Target, an asparaginase from Paenibacillus (possibly one domain of it): MFVMLIEWETAYNEVLKEKIRHREEEREKFFMLFNIFCHEVKRVNPELFPVCLKLEELMNEAFGDLITERQQCI

Starting design, an 89-residue minibinder: SPRSRRAAKRRRIAEELVELLEEFFAITGGGDPTEARAELAEALEPPEEEEDDDEEADDAFMRVFSRFFSLLVSAVGSPRLERIFERLL

Structure prediction before any mutation:
């Protein structure tokens, strides 16, 4: 019983770690595409480039804390 | 409370997004930010009778960011930018 409870808790933590890893990968893909997006904006309308950079900064702040908290739980 | 702190941080970021939206419209010289500001203000309101679900809050935030991307696509008008934006969705 005690060993089975530990196994269940370990399996739950592995599922949670995988969900965090997948979300991080999706965010990395998103930011890569967004960087390409921002460079196209800069090419066509350079006055909007600082807006794109600030938007990227805000997105990093919005989603960065969620990742940090889950890592601390491990 | 970590949940309270996350909500306060998200509200601050939403307020910064409103300021950034105003800067966007000042640069482009067009548009009325009222609809976009109202949408962001709704994201700032705490749910009165609903669960505070981090996933729902993240989805609402992503919708706000996606709206901002859409505004940028429209203002720039680049076919390449439109293709990049479609992949972001």
């Amino acid at each position: 019983m005690f060993v089975m409870l530990i196994e269940w808790e370990t399996a739950y933590n592995e599922v949670l770690k995988e969900k965090i890893r997948h979300r991080e990968e999706e965010r990395e893909k998103f930011f890569m595409l967004f960087n390409i997006f921002c460079h196209e904006v800069k090419r066509v309308n350079p006055e909007l480039f600082p807006v794109c950079l600030k938007l990227e900064e805000l997105m990093n702040e919005a989603f960065g804390d969620l990742i940090t908290e889950r890592q601390q739980c491990i | 409370s970590p949940r309270s702190r996350r909500a306060a941080k998200r509200r601050r970021i939403a307020e910064e997004l409103v300021e950034l939206l105003e800067e966007f419209f000042a640069i482009t010289g067009g548009g009325d930010p009222t609809e976009a500001r109202a949408e962001l203000a709704e994201a700032l309101e705490p749910p009165e009778e609903e669960e505070d679900d981090d996933e729902e809050a993240d989805d609402a935030f992503m919708r706000v960011f996606s709206r901002f991307f859409s505004l940028l696509v429209s203002a720039v008008g680049s076919p390449r930018l439109e293709r990049i934006f479609e992949r972001l969705l």

The site is helical and largely hydrophobic. The binder's first helix lies along target Leu48, Val51, Leu55 and Leu58, its third reaches Phe30, Phe34, Met59 and Phe63, and its fourth covers Leu33 and Phe37. Salt bridges involve target Glu40, Lys54 and Glu61, among others. All structures and outcomes here are computed, with each predicted complex judged at its interface and nothing measured.

## Binder positions 12 and 87

Binder Arg12 forms a salt bridge with target Glu61, and Arg87 rests on target Leu33. What does p.Arg12Lys/p.Arg87Lys do?

Predicted binding is unchanged, so the starting design remains the current lead. Both contacts survive, probably because lysine also offers a positive charge on a long hydrocarbon stem.

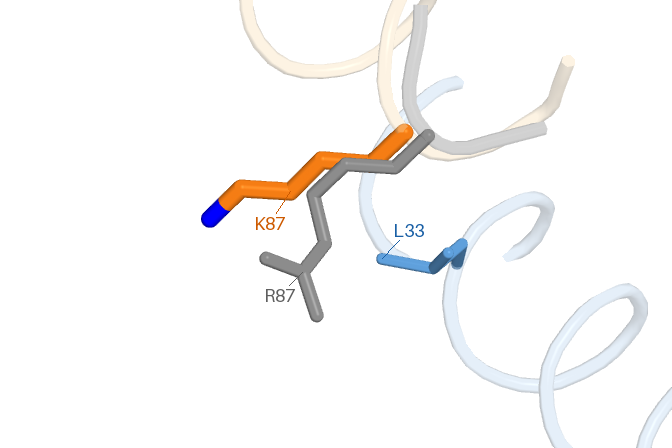
The p.Arg87Lys edit beside target Leu33, with the old side chain gray, the new one orange and the target blue. Each close-up shows one of several predicted models, with close polar atoms joined by dashes; a bond that most other predictions lack is treated as absent in the text.

## Binder position 23

Glu23 only grazes target Val51. How does p.Glu23Ile fare?

Predicted binding is improved, and this variant becomes the current lead. Ile23 still only grazes Val51, while binder Leu72 gains target Leu48. Removing a charge beside a hydrophobic surface may be what helps.

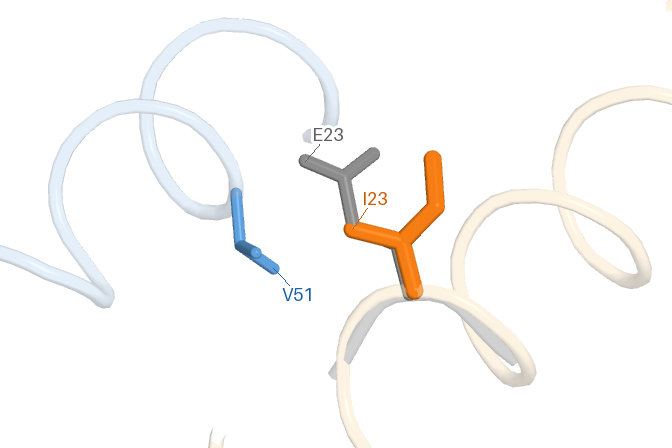
The p.Glu23Ile edit with target Val51.

## Binder positions 20 and 58

Leu20 sits against target Val51, Lys54 and Leu55, and Asp58 now touches target Phe63. What follows from p.Leu20Asp/p.Asp58Tyr?

Predicted binding is greatly reduced, and the model cannot place the binder with confidence. Burying a charge at position 20 is a plausible cause, though the tyrosine could also contribute.

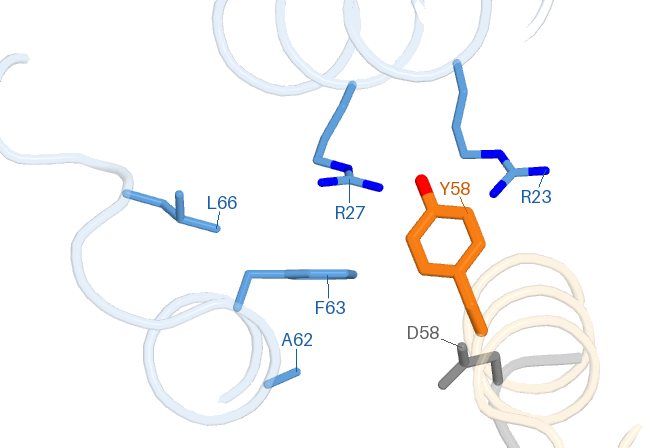
The p.Asp58Tyr edit with target Arg23, Arg27, Ala62, Phe63 and Leu66.

## Binder positions 13 and 80

Ile13 meets target Leu58, Glu61 and Ala62, while Arg80 pairs with target Glu40. What happens with p.Ile13Trp/p.Arg80Gln?

No reliable pose emerges, and predicted binding is sharply reduced. Tryptophan may be too bulky, and neutral glutamine cannot form the salt bridge, but their effects cannot be separated.

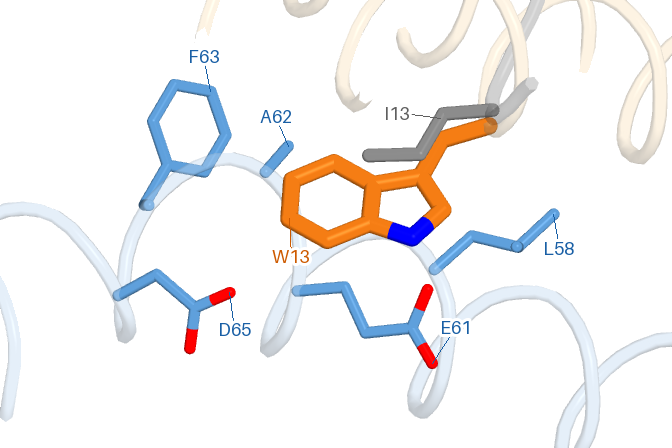
The p.Ile13Trp variant laid onto the earlier pose, with target Leu58, Glu61, Ala62, Phe63 and Asp65.

## Binder position 85

Phe85 lies against target Phe37. What is the effect of p.Phe85Val?

It reduces predicted binding. Val85 still reaches Phe37, and binder Leu72 moves from target Leu48 to Cys52. The small side chain probably covers the aromatic ring less fully.

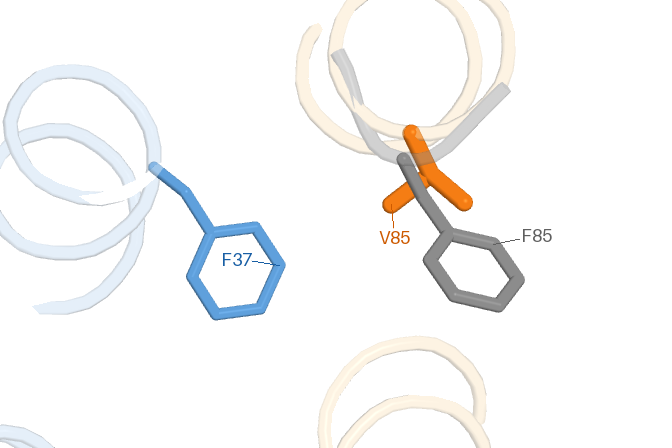
The p.Phe85Val edit with target Phe37, the old binder laid onto the new pose.

## Binder position 65

Phe65 spans target Leu55, Leu58, Met59, Ala62 and Phe63. What does p.Phe65Ile change?

Predicted binding stays about the same, and the current lead is kept. Ile65 retains only Met59, and binder Asp58, Phe68 and Leu72 also lose contacts. The contacts do not explain this tolerance.

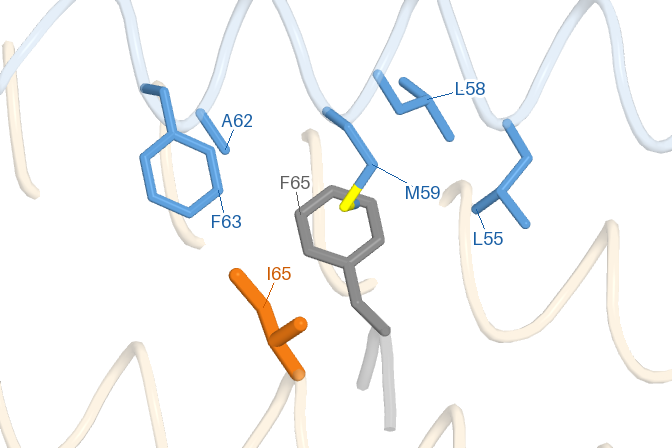
The p.Phe65Ile edit with target Leu55, Leu58, Met59, Ala62 and Phe63.

## Binder position 20

With Leu20 touching target Val51, Lys54 and Leu55, how does p.Leu20Val compare?

The variant leaves predicted binding unchanged and is set aside. Val20 keeps Lys54 and Leu55, although both it and binder Phe68 are now out of contact with Val51. A smaller hydrophobic group apparently suffices.

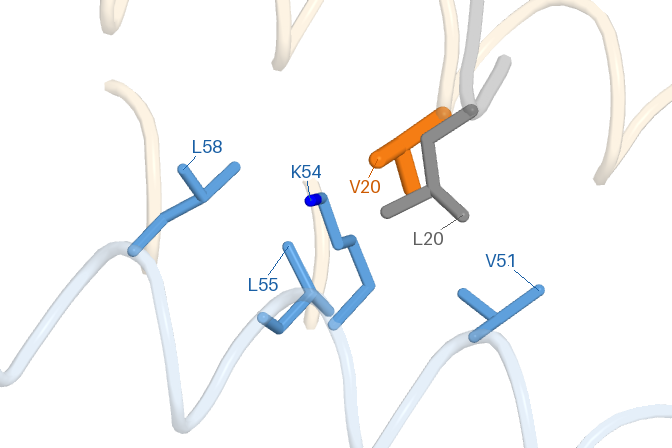
The p.Leu20Val edit with target Val51, Lys54, Leu55 and Leu58.

## Binder positions 24 and 66

Phe24 leans on target Leu48, and Ser66 has no lasting partner. What comes of p.Phe24Met/p.Ser66Leu?

Predicted binding is improved, giving a new current lead. Met24 merely brushes Leu48, and Leu66 makes no steady contact. Elsewhere, binder Arg10 hydrogen-bonds to the backbone of target Ala62 and touches Phe63, while binder Leu72 and Leu88 lose target Leu48 and Phe34, respectively. The benefit may be indirect, and neither edit can be credited alone.

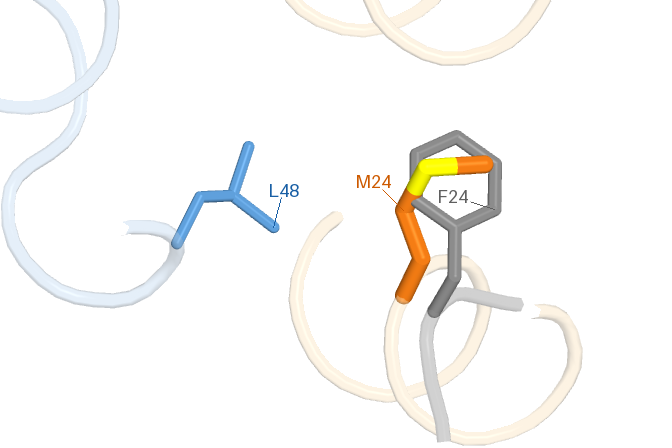
The p.Phe24Met edit with target Leu48.

## Binder positions 12 and 27

Arg12 pairs with target Glu61, and Ile27 covers target Glu47 and Leu48. What does p.Arg12Asn/p.Ile27Asn do?

There is no clear change in predicted binding, so the current lead stays. Asn12 loses the salt bridge, Asn27 hardly reaches its partners, and binder Ser78 gains target Val44. The weakened contacts seem peripheral.

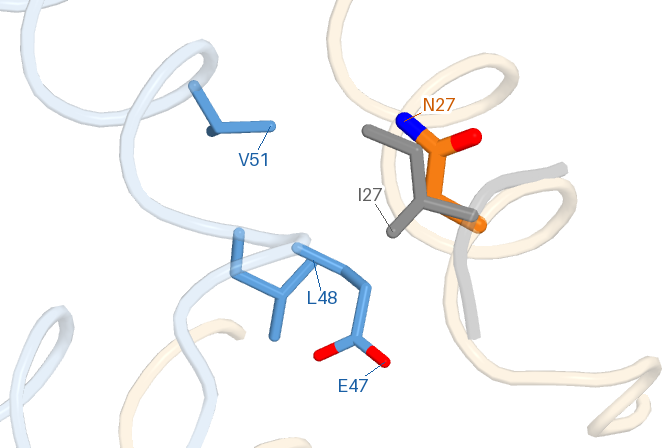
The p.Ile27Asn edit with target Glu47, Leu48 and Val51.

## Binder positions 6 and 20

Arg6 has no steady contact in the current lead, while Leu20 meets target Val51, Lys54 and Leu55. How does p.Arg6Met/p.Leu20Phe fare?

Predicted binding is reduced by a wide margin. Met6 stays unengaged, and Phe20 keeps Val51 and Lys54 but misses Leu55. The ring may fit poorly here, although this variant does not isolate it.

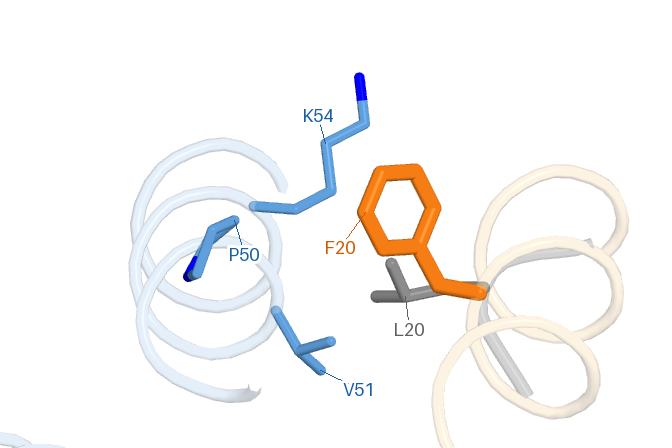
The p.Leu20Phe edit with target Pro50, Val51 and Lys54, the old binder laid onto the new pose.

## Binder positions 28 and 68

Thr28 touches target Leu48, and Phe68 rests on target Val51 and Leu55. Where does p.Thr28Ser/p.Phe68Val lead?

It reduces predicted binding. Ser28 loses Leu48, Val68 keeps only Leu55, and binder Phe65 slips off Leu55. Binder Met24 and Leu72 pick up Val51 and Leu48, respectively, but apparently cannot make up for the smaller side chains.

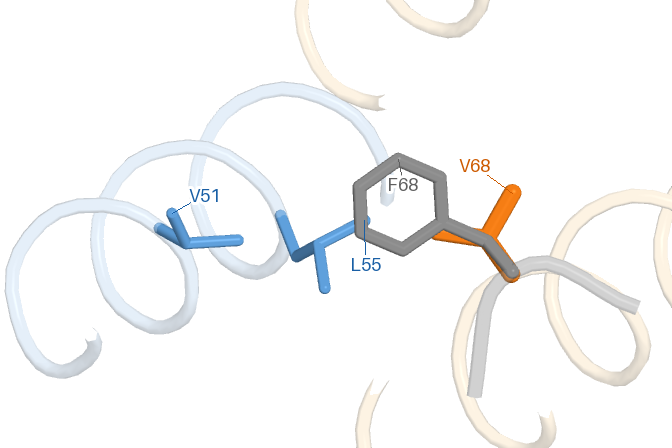
The p.Phe68Val edit with target Val51 and Leu55.

## Binder position 65 with Met24 and Leu66

Phe65 still spans target Leu55, Leu58, Met59, Ala62 and Phe63. What does p.Phe65Ile do in the current lead?

This time predicted binding is greatly reduced. Ile65 again holds only Met59, but the pose shifts, binder Arg10 leaves target Ala62 and Phe63, and binder Leu88 leaves target Phe37. The arrangement with Met24 and Leu66 seems to depend on the ring more than the earlier one does, so tolerance in one background need not carry over.

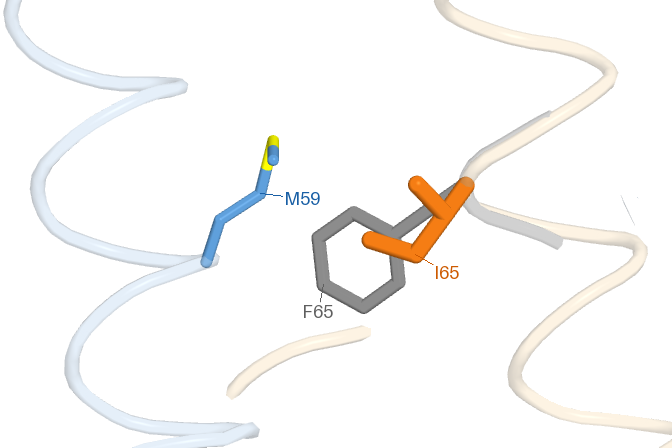
The p.Phe65Ile edit with target Met59, the old binder laid onto the new pose.

## Binder position 76

Val76 nestles against target Val41 and Val44. What happens with p.Val76Ser?

Predicted binding is reduced. Ser76 only skims Val44. Despite some new contacts elsewhere, binder Ser78 loses its hydrogen bond to target Glu40, and binder Phe85 and Arg10 lose target Phe37 and Phe63, respectively. A small polar group probably suits this greasy patch poorly.

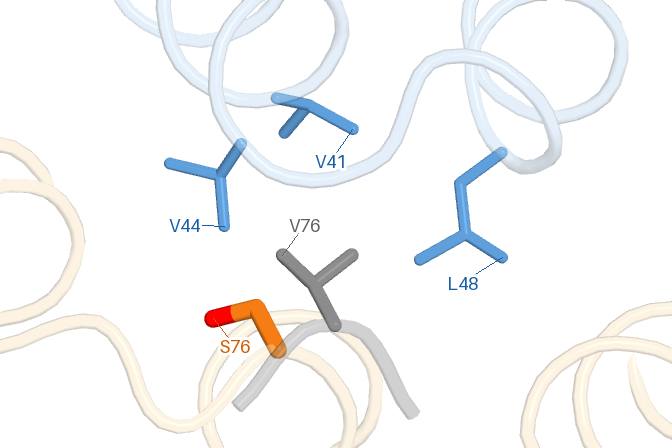
The p.Val76Ser edit with target Val41, Val44 and Leu48.

## Binder position 10

Arg10 hydrogen-bonds to the backbone of target Ala62 and lies on Phe63. What is the effect of p.Arg10Lys?

The edit reduces predicted binding, and Lys10 finds no steady partner. Charge alone seems insufficient in this pose, where arginine's longer reach and flat hydrogen-bonding tip may matter.

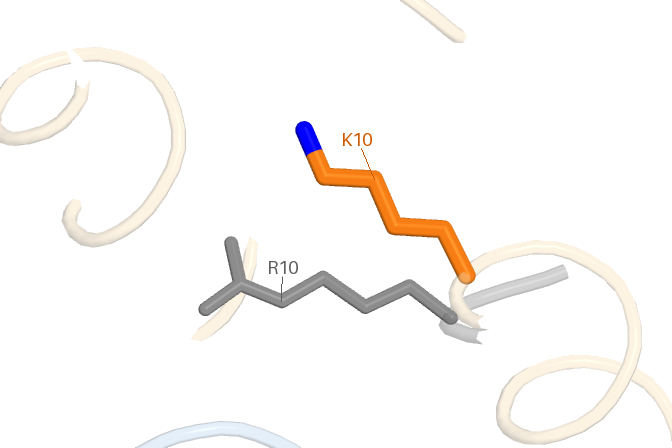
The p.Arg10Lys edit, with the old binder laid onto the new pose and no target residue near enough to draw.

## Binder position 68

Phe68 covers target Val51 and Leu55. What follows from p.Phe68Arg?

Predicted binding is strongly reduced. Arg68 makes no lasting contact, binder Phe65 loses Leu55, and binder Arg10 disengages. New contacts, including a salt bridge from binder Asp59 to target Arg23, do not compensate. The hydrophobic surface probably has no place for a charge.

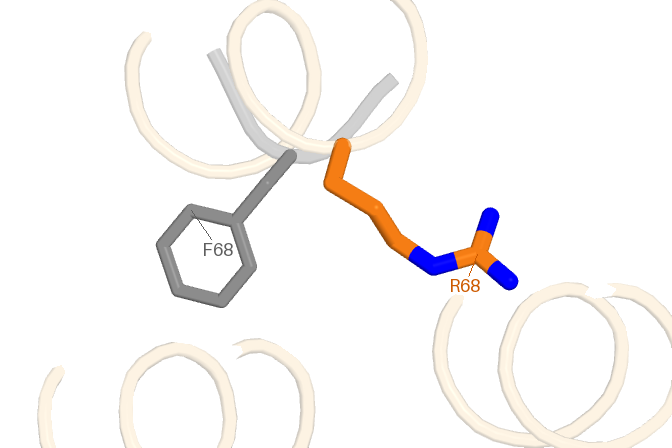
The p.Phe68Arg edit, with the old binder laid onto the new pose and no target residue close enough to show.

## Binder positions 20 and 27

Leu20 contacts target Val51, Lys54 and Leu55, and Ile27 contacts target Glu47 and Leu48. How does p.Leu20Ile/p.Ile27His compare?

Predicted binding is reduced here. His27 keeps both partners, but Ile20 misses Leu55. Binder Thr28 loses Leu48, and binder Ser78 gains target Val44. Reaching Leu55 may matter, since the tolerated Val20 does so and Phe20 does not, but the histidine could share the cost.

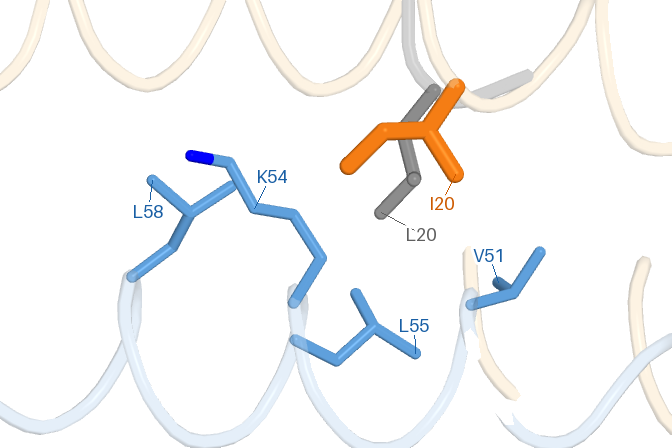
The p.Leu20Ile edit with target Val51, Lys54, Leu55 and Leu58.

## Binder positions 69 and 72

Phe69 sits on target Phe34, Leu55 and Met59, and Leu72 on target Phe37 and Val41. What does p.Phe69Leu/p.Leu72Gly do?

Predicted binding is improved, and the variant takes over as the current lead. Leu69 touches Phe34 and Phe37, while Gly72 scarcely meets Phe37. Binder Met24 now reaches Phe37 too, and binder Glu55 gains target Arg23 and a backbone hydrogen bond to Arg27. Binder Arg10 loses its contacts, and Phe68 loses target Val51. Together, the smaller residues may let the helices settle differently around Phe37.

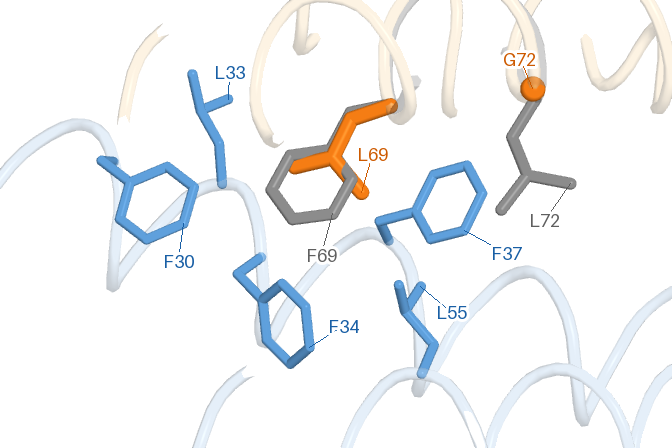
The p.Phe69Leu/p.Leu72Gly edits with target Phe30, Leu33, Phe34, Phe37 and Leu55, the old binder laid onto the new pose.

## Binder positions 3 and 88

Arg3 has no steady partner, while Leu88 touches target Leu33 and makes a backbone hydrogen bond with Lys29. What comes of p.Arg3Ala/p.Leu88Asn?

Predicted binding is unchanged, and the current lead stands. Ala3 remains free, and Asn88 keeps both interactions while also resting on Lys29. Binder Glu56 loses a salt bridge to target Arg23. Position 88 seems exposed enough to accept a polar group.

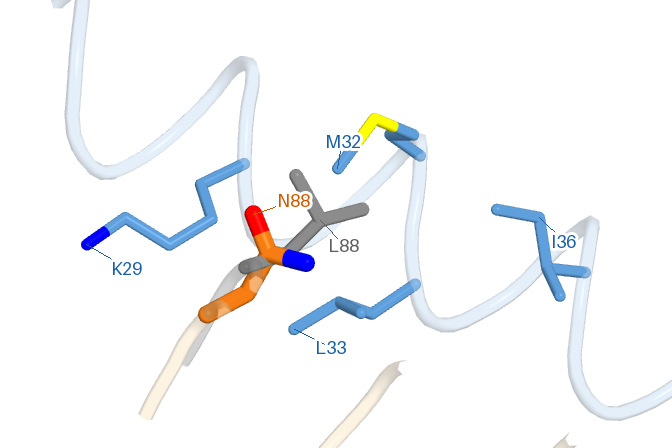
The p.Leu88Asn edit with target Lys29, Met32, Leu33 and Ile36.

## Binder positions 61 and 67

Phe61 lies on target Ala62 and Phe63, and Arg67 makes no lasting contact. How does p.Phe61Met/p.Arg67Lys fare?

Predicted binding holds level, and neither edit is kept. Met61 retains only Phe63, and Lys67 stays off the target. A flexible hydrophobic chain appears adequate at position 61.

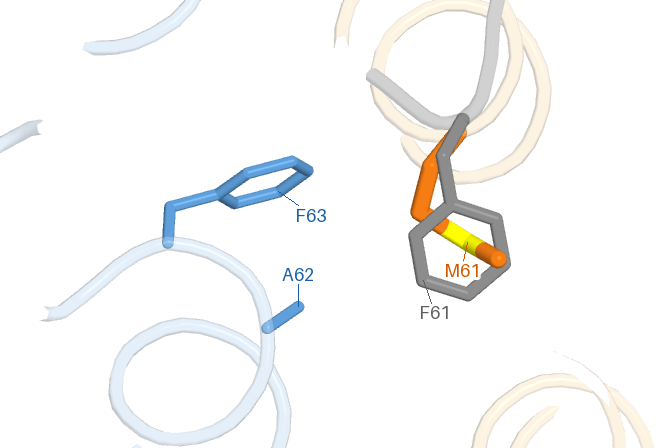
The p.Phe61Met edit with target Ala62 and Phe63.

## What the predictions favor

The best design carries p.Glu23Ile/p.Phe24Met/p.Ser66Leu/p.Phe69Leu/p.Leu72Gly. Its interface is modelled with confidence, and its predicted binding is greatly improved over the start.

Final design: SPRSRRAAKRRRIAEELVELLEIMFAITGGGDPTEARAELAEALEPPEEEEDDDEEADDAFMRVFLRFLSLGVSAVGSPRLERIFERLL

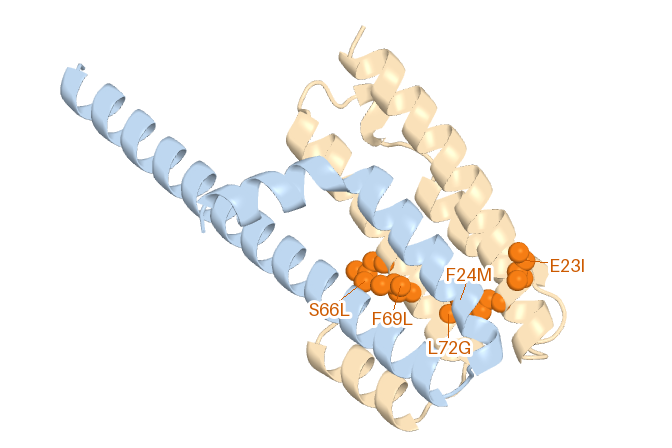
The whole final complex, with the target pale blue, the binder pale orange and side chains that differ from the start as orange spheres.

The predictions favor hydrophobic coverage of the target's helices, fitted by shape. Around target Leu55 to Phe63, that means aromatic rings at binder positions 65 and 68, with aliphatic side chains at 13 and 20. Around target Phe37 and Val41, it means binder Phe85 and Val76, along with Met24 and the jointly introduced Leu69 and Gly72. Isoleucine is preferred to glutamate at binder position 23.

At the rim, binder Glu55, Glu56 and Asp59 face target Arg23 and Arg27, binder Ser78 and Arg80 meet target Glu40, and binder Glu16 pairs with target Lys54, though none of these is tested alone. Binder positions 12, 27, 87 and 88 tolerate some polar replacements. Arginine is preferred to lysine at position 10 in the pose where it reaches the target.

The predictions argue against a charge at binder position 68, serine at 76, and shrinking the ring at 85 or, once Met24 and Leu66 are present, at 65. Paired edits also suggest avoiding a charge or ring at 20 and a bulky residue at 13.